The target is a PH domain-containing protein from Streptomycetaceae.

Target sequence: MKSRQEALDWAEQLTAHLSQVAGIQINDEPAQQVFTSCVGRNGESATDGRFTLDFAVHSNVPNAGHNEVVRKVREVLTNEGLKITDYQEAPPTKATAILTARHPNSQYVVDVSSTAGDDRMVLGITTPCLMPPSGSPSSAPTATS

Starting minibinder: QEIEVKNIIVESEEEADRKAKEIAKELKKDFGVKIIKYKDKYSDRFIFKVGNYVFIFFILGDN

Backbone model:
């Protein structure tokens, strides 16, 4: 169980960990934070406050370094027991380095990728459906800015 | 309830929109699910959610 704030704190800690193991720094751009209600098998939105979080931060990394970042993150996440689900390195003229990994128990997903045309990379987290503790608000506002 | 995450590499936002509509059409036939579309203002990260599926679109950078 996690509150929305606990999920945000956890995502910040995880992306900080990834930045440290990859030898890169999270920059000053605002984090992407998107909460959405969980969806049932029939497409219905949950009314009990269950949510998913999509969280992303950026790091300033010259394009020539993007492949090394995804190699390093892949190595570390594999050693930590995550399953690598997508992996791509790019030639130096395209910013398309991509890594996605899933934690086998917690089922969260990590994505690390190039940003198109920029000396930047994204560190992203997608949570599974999380149940907030009893007494949490049931509202599910979309955080678009 | 397990989230299914898939990455899709595209060459433009227009291609991402086309592929998202194609996927939604196929999944809607099966489930009648709600479609949530989100593009991050601060990155190229384009997310499209249909039911418990999360599609992360990456737009290729050209140089």
């Amino acid at each position: 169980m996690k509150s929305r704030q606990e999920a945000l704190d956890w995502a910040e800690q995880l992306t900080a960990h990834l930045s440290q193991v990859a030898g890169i720094q999270i920059n000053d751009e605002p984090a992407q934070q998107v909460f959405t209600s969980c969806v049932g098998r029939n497409g219905e939105s949950a009314t009990d406050g269950r949510f998913t979080l999509d969280f992303a931060v950026h790091s300033n990394v010259p394009n020539a370094g993007h492949n090394e970042v995804v190699r390093k993150v892949r190595e570390v996440l594999t050693n930590e027991g995550l399953k690598i689900t997508d992996y791509q390195e790019a030639p130096p003229t395209k910013a398309t380095a991509i890594l996605t990994a899933r934690h086998p128990n917690s089922q969260y997903v990590v994505d690390v990728s190039s940003t198109a045309g920029d000396d930047r990379m994204v560190l992203g987290i997608t949570t599974p459906c999380l149940m907030p503790p009893s007494g949490s608000p049931s509202s599910a506002p979309t955080a678009t800015s | 309830q397990e989230i299914e995450v898939k990455n899709i590499i595209v060459e433009s936002e227009e291609e991402a929109d086309r592929k998202a509509k194609e996927i939604a059409k196929e999944l809607k036939k099966d489930f009648g699910v709600k479609i949530i579309k989100y593009k991050d203002k601060y990155s190229d990260r384009f997310i499209f959610k249909v039911g418990n599926y999360v599609f992360i679109f990456f737009i290729l950078g050209d140089n």

Every structure and every effect on binding described here is a computed prediction, not a measurement.

## Lys34 and Asp40

Q: Is changing binder lysine 34 to threonine and aspartate 40 to asparagine a predicted upgrade over the starting design, our reference?

A: No, it's a downgrade. In the reference's loops, Lys34 grazes target Gly43 and Ser45, while Asp40 rests against target Gln32. The mutant cannot be placed reliably on the target, and neither substitution can be singled out.

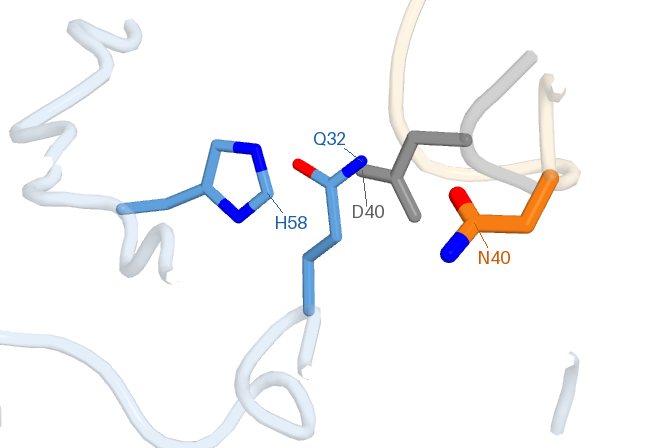
Aspartate 40 to asparagine, overlaid on the reference pose, with the old side chain gray, the new one orange, and target Gln32 and His58 blue. In every panel, a dashed line is a polar contact in that particular model; the description keeps to bonds found in a majority of the models.

## Asp40 and Arg45

Q: If we swap aspartate 40 to asparagine and arginine 45 to tyrosine, does the binder's predicted hold change?

A: Yes, it loses hold, and no dependable pose emerges. Binder Arg45, on strand 3, forms a salt bridge with target Asp111 and a hydrogen bond to target Gln32. Neutral tyrosine cannot keep that bridge, though Asn40, shared with the previous mutant, may also be responsible.

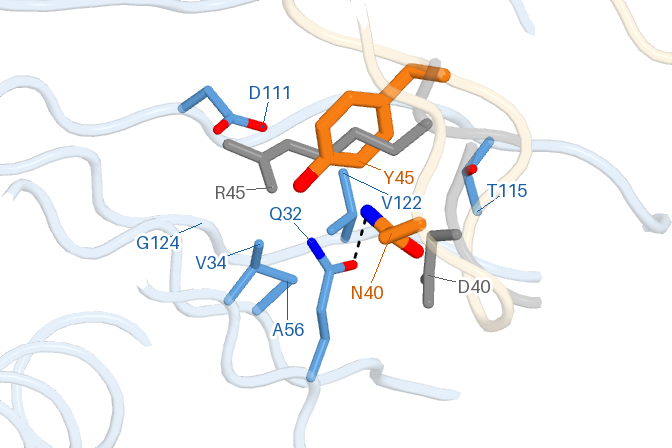
Arginine 45 to tyrosine and aspartate 40 to asparagine, with target Gln32, Asp111 and Val122.

## Glu2 and Val54

Q: True or false: glutamate 2 to methionine with valine 54 to lysine would cost predicted binding.

A: False; it gains a great deal and becomes the reference. On strand 4, Val54 only packs against target Thr126. Lysine keeps that packing, while its charged tip hydrogen-bonds to the threonine and forms a salt bridge with target Asp54.

In the N-terminal loop, Met2 trades a salt bridge with target Arg102 for packing against it, and binder Gln1 gains a backbone hydrogen bond with target Cys129. Both substitutions may contribute.

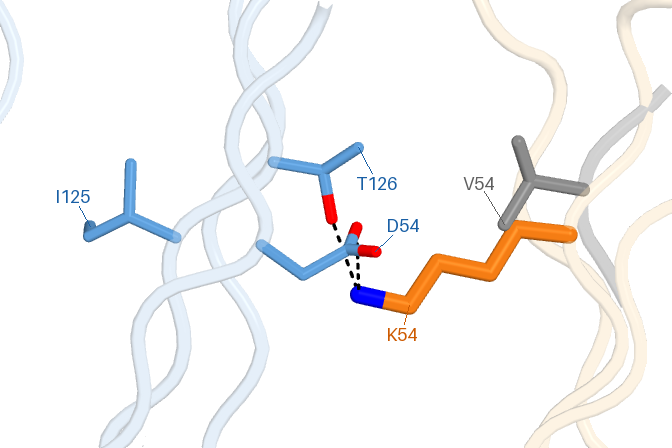
Valine 54 to lysine, with target Asp54, Ile125 and Thr126.

## Phe31

Q: Is phenylalanine 31 to tyrosine an upgrade for predicted binding?

A: No, it's a sideways move, and the reference stays. Either ring on the binder's helix only skims the target loop around Asn42, so the added hydroxyl probably has little to do.

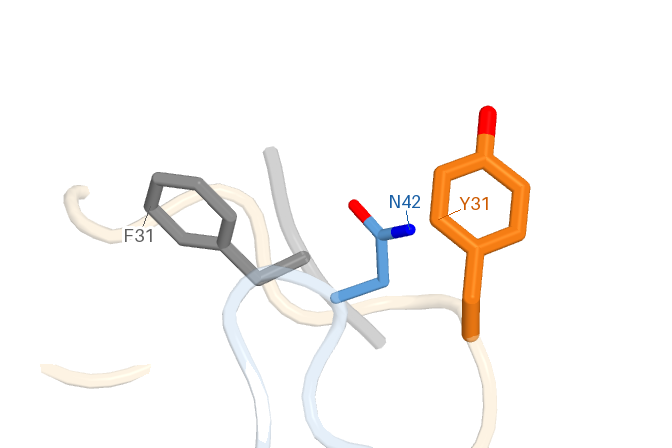
Phenylalanine 31 to tyrosine, beside target Asn42.

## Ile3 and Ile56

Q: With isoleucine 3 to methionine and isoleucine 56 to threonine, is the binder expected to hold on any differently?

A: Yes, its grip weakens. Loop residue Met3 still packs against target Thr52 and Thr126. On strand 4, Thr56 loses a faint contact with target Asp111, and binder Val5 slips off target Thr100. A polar threonine may disturb the strand's packing, but its effect isn't isolated.

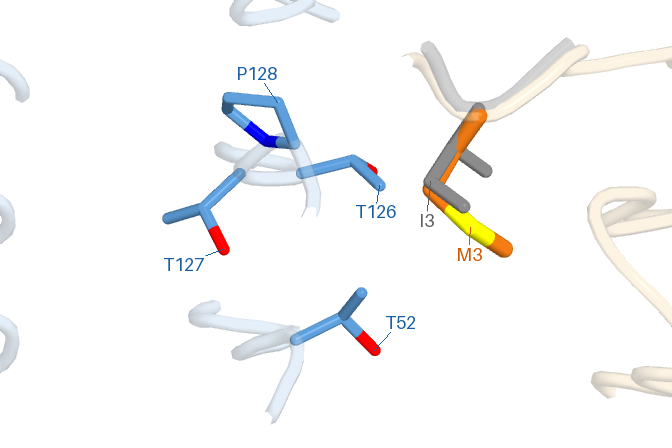
Isoleucine 3 to methionine, with target Thr52, Thr126 and Pro128.

## Met2 and Gly51

Q: True or false: methionine 2 to glutamate with glycine 51 to serine would reduce modelled binding.

A: True, binding is lost. Binder Glu2 keeps target Gln107 but stops packing against target Arg102, and the backbone bond to target Cys129 disappears. Binder loop position 51 brushes target Val39 either way, so losing methionine's long, nonpolar side chain seems the likelier cause.

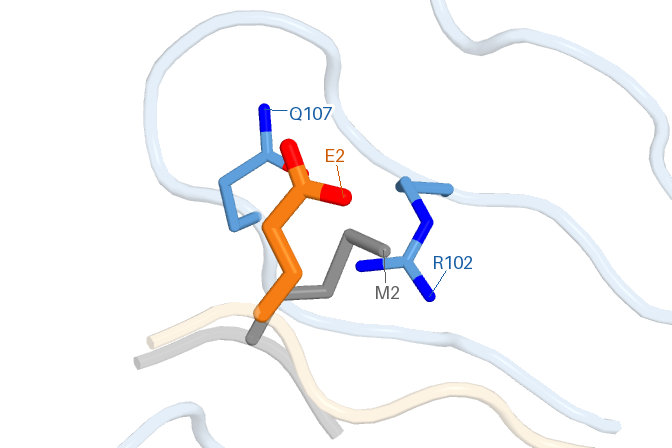
Methionine 2 to glutamate, with target Arg102 and Gln107.

## Phe31 and Lys54

Q: Is phenylalanine 31 to threonine with lysine 54 to serine a predicted upgrade?

A: No, it's a steep downgrade. Short, neutral serine gives up the salt bridge to target Asp54 and the hydrogen bond to target Thr126. That probably outweighs the glancing contacts lost at binder position 31, although removing the ring could also affect the fold.

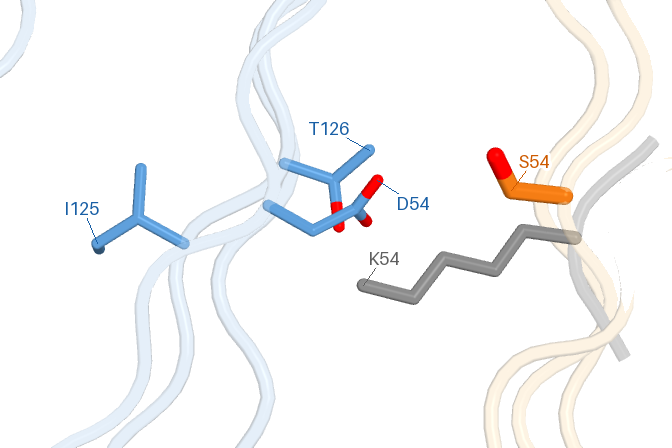
Lysine 54 to serine, with target Asp54 and Thr126.

## Lys34 and Leu60

Q: If we swap lysine 34 to valine and leucine 60 to threonine, does the computed hold change?

A: Not really, so neither is kept. Both loop positions move from grazing to packing, Val34 against target Val39 and Thr60 against target Thr96. Binder Tyr42 loses its backbone hydrogen bond to target Arg120, perhaps offsetting those gains.

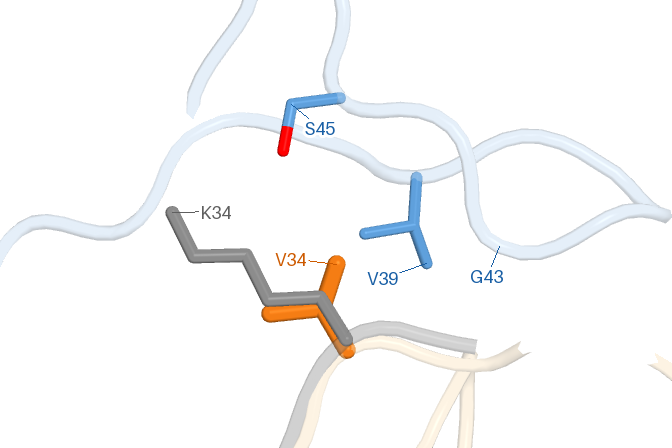
Lysine 34 to valine, with target Val39, Gly43 and Ser45.

## Met2 and Tyr42

Q: True or false: methionine 2 to glutamate with tyrosine 42 to arginine would cost predicted binding.

A: True. Binder loop residue Tyr42 lies against target Glu29, Pro30 and His58. Arginine adds a salt bridge to that glutamate but leaves the proline, a natural partner for an aromatic ring. Binder Glu2 again loses packing against target Arg102, which could explain the drop by itself.

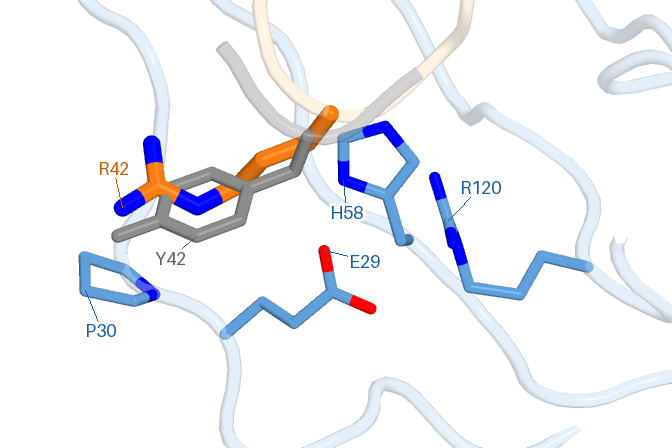
Tyrosine 42 to arginine, with target Glu29, Pro30, His58 and Arg120.

## Tyr42 and Lys54

Q: Is tyrosine 42 to serine with lysine 54 to serine an upgrade for modelled binding?

A: No, it's a large downgrade, with no trustworthy pose. Serine is presumably too small to replace either the ring against target Pro30 and His58 or the charged reach to target Asp54.

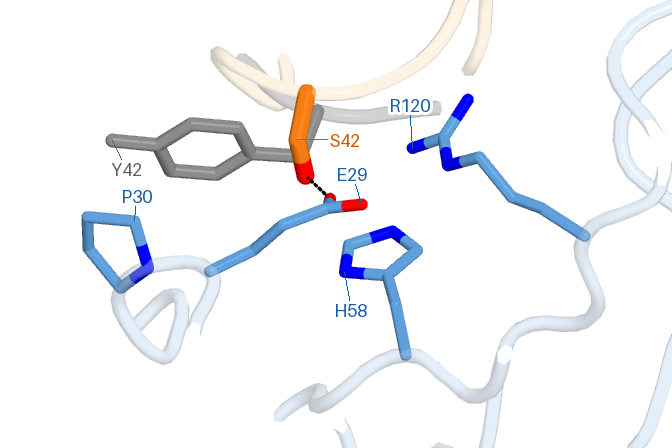
Tyrosine 42 to serine, with target Glu29, Pro30 and His58.

## Asn7

Q: Does swapping asparagine 7 to aspartate alter the predicted grip?

A: Not really; the reference stands. On strand 1, Asn7 hydrogen-bonds to target Asp86 and Thr100. Aspartate keeps the threonine bond and the packing against target Ile98, but puts a like charge beside target Asp86. The retained contacts may be enough to compensate.

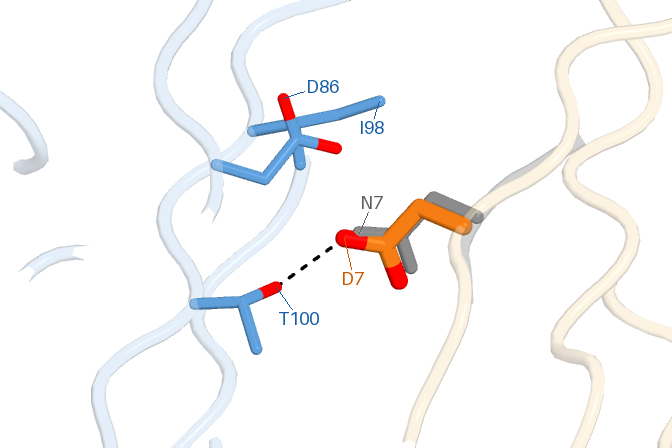
Asparagine 7 to aspartate, with target Asp86, Ile98 and Thr100.

## Asp44 and Phe58

Q: True or false: aspartate 44 to proline with phenylalanine 58 to histidine would weaken predicted binding.

A: False; it gains binding and becomes the reference. Where binder Asp44 only brushes target Ala116, Pro44 packs against target Thr115 and may stiffen its own loop. On strand 4, binder His58 keeps target Ile98 and exchanges target Ser113 for Thr96. The credit cannot be divided between the substitutions.

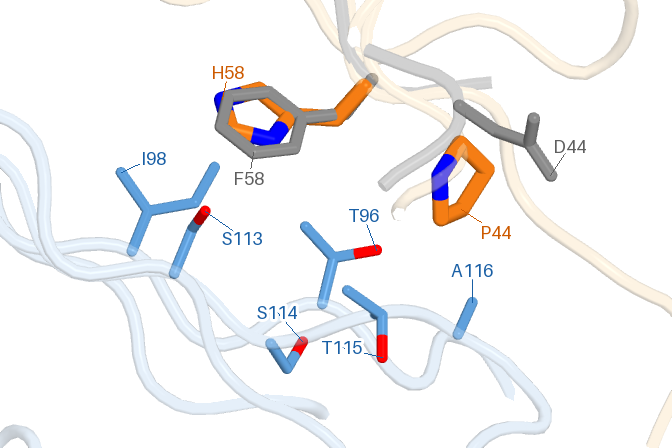
Phenylalanine 58 to histidine and aspartate 44 to proline, with target Thr96, Ile98 and Thr115.

## Ser43

Q: Is serine 43 to valine a predicted upgrade over this reference?

A: No, it's a severe downgrade, leaving the binder's placement uncertain. Ser43 sits in the loop beside the new proline, against target Thr115. A branched valine may crowd that spot or strain the turn.

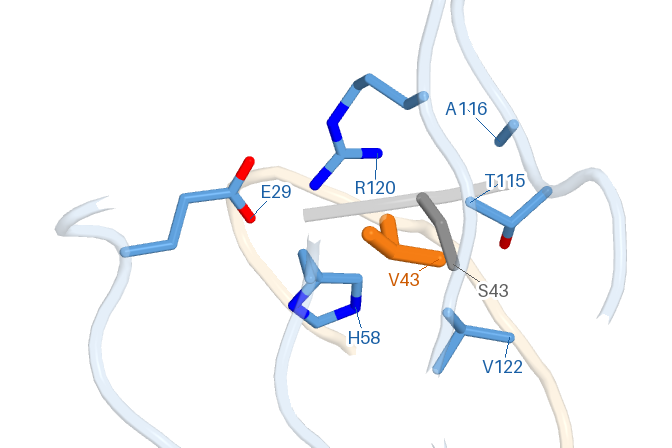
Serine 43 to valine, with target Thr115, Ala116 and Arg120.

## Asn7 and Lys49

Q: If we swap asparagine 7 to leucine and lysine 49 to phenylalanine, does the modelled hold change?

A: Yes, it weakens sharply. On strand 3, Lys49 hydrogen-bonds to target Thr36 and Thr52 and pairs with the charge of target Asp54. Phenylalanine merely grazes the threonines. Binder Leu7 packs but loses asparagine's hydrogen bonds. Both sites probably prefer polar partners.

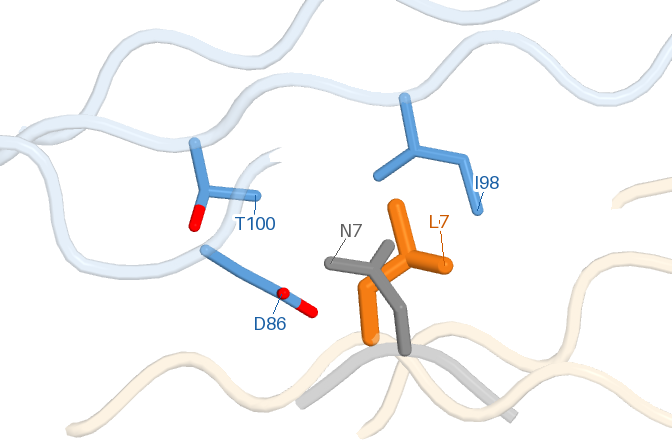
Asparagine 7 to leucine, with target Asp86, Ile98 and Thr100.

## Ser43 and Asn63

Q: True or false: serine 43 to lysine with asparagine 63 to lysine would cost computed binding.

A: True, binding drops. Lys43 loses serine's packing against target Thr115, and neighboring Tyr42 lets go of target Glu29, His58 and Arg120. At the binder's C-terminus, Lys63 sheds only faint contacts. A larger residue at position 43 again seems to upset the loop.

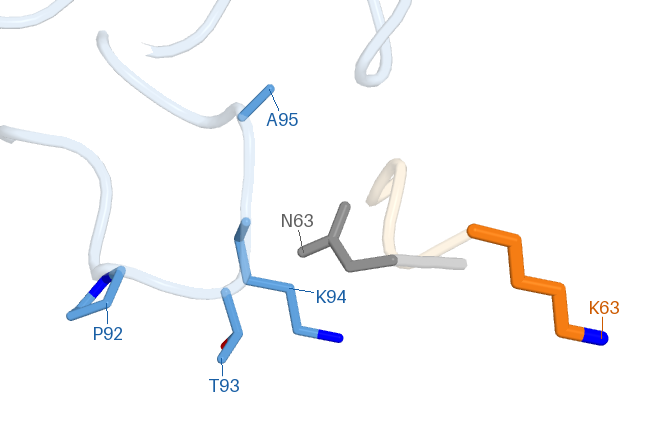
Asparagine 63 to lysine, with target Pro92, Thr93, Lys94 and Ala95.

## Lys41

Q: Is lysine 41 to proline an upgrade for predicted binding?

A: Yes, it's an upgrade, and it becomes the reference. The contacts don't explain why: either residue only skims target Gln32, and binder Ser43 even loses its packing against target Thr115. Proline may help preshape this loop by restricting its backbone.

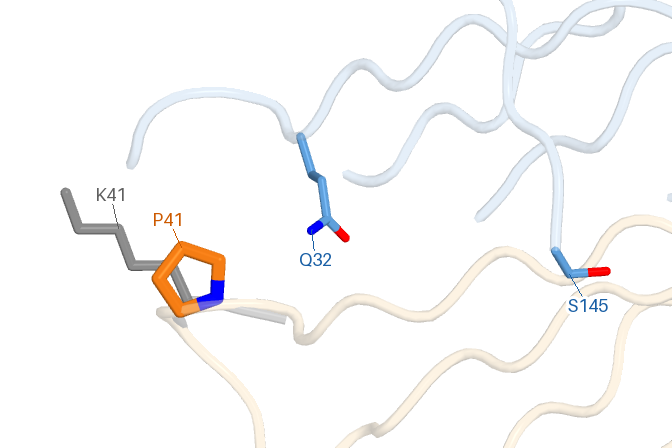
Lysine 41 to proline, with target Gln32 and Ser145.

## Asn7 revisited

Q: With asparagine 7 to phenylalanine, is the binder expected to hold on any differently?

A: Yes, it loses hold. The ring spreads across target Ile98, Thr100, Asp111 and Ser113, but forfeits the hydrogen bonds to target Asp86 and Thr100. Since the tolerated aspartate keeps the threonine bond, that bond may matter more than extra packing.

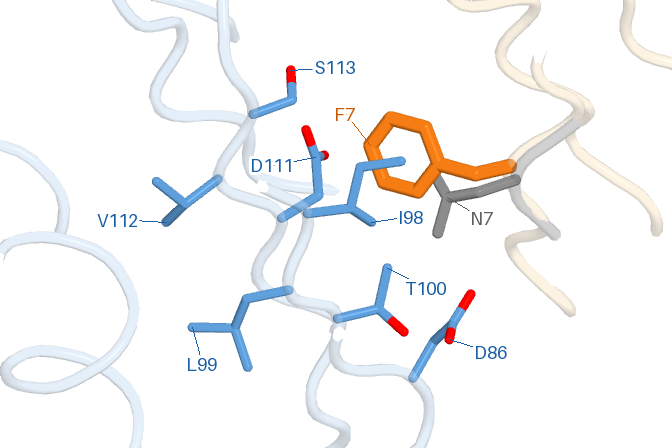
Asparagine 7 to phenylalanine, with target Asp86, Ile98, Thr100 and Asp111.

## Arg45 and Lys54

Q: True or false: arginine 45 to lysine with lysine 54 to arginine would cost predicted binding.

A: True, and heavily. Binder Lys45 leaves target Asp111 to hydrogen-bond around target Ser113 and Thr115. Binder Arg54 bridges target Asp54 and Asp111 but abandons Thr126, and the backbone bond to target Cys129 goes too. With net charge unchanged, side-chain geometry is the likely issue.

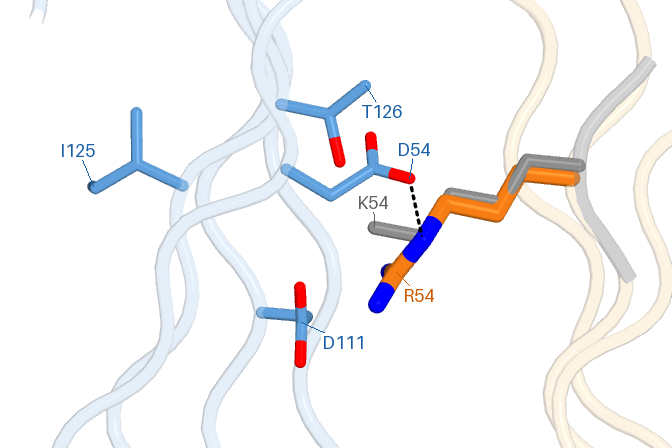
Lysine 54 to arginine, with target Asp54, Asp111 and Thr126.

## Gly32 and Leu60

Q: Is glycine 32 to glutamate with leucine 60 to lysine a predicted upgrade?

A: No, it's a sideways move and isn't kept. Binder Glu32 just reaches target Asn42 and Gly43, while Lys60 drops leucine's packing against target Lys94. Both loop positions appear peripheral.

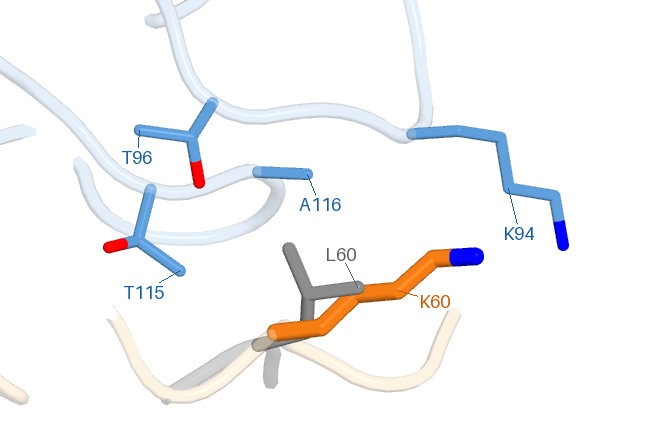
Leucine 60 to lysine, with target Lys94 and Thr96.

## What this target wants

The best design carries Met2, Pro41, Pro44, Lys54 and His58. It is predicted to bind far better than the start, with a confidently modelled interface.

Final sequence: QMIEVKNIIVESEEEADRKAKEIAKELKKDFGVKIIKYKDPYSPRFIFKVGNYKFIFHILGDN

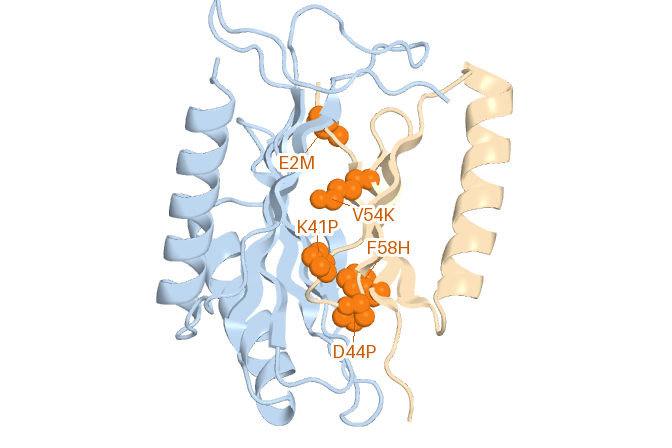
The final complex, with the target pale blue, the binder pale orange and the substituted side chains as orange spheres.

The predictions favor precisely placed positive charges over the target's acidic strands. Binder Lys49 and Lys54 converge on target Asp54 while hydrogen-bonding to nearby threonines, and binder Arg45 pairs with target Asp111.

Around that center, they favor nonpolar packing from binder Met2, Ile3 and Val5 across target Arg102, Val109 and Thr126, and a small polar residue at binder position 7 to bond with target Thr100. The preferred loop holds aromatic Tyr42 against target Pro30 and His58, with a small Ser43 and flanking prolines, although Pro44's benefit is inseparable from that of binder His58.

The same predictions argue against removing or interchanging the central lysines and arginine, enlarging position 43, or making position 7 hydrophobic. Glutamate at binder position 2 and asparagine at 40 also look unfavorable, though both are tested only in paired substitutions. Binder positions 32 and 60 seem to offer room for variation, but little gain.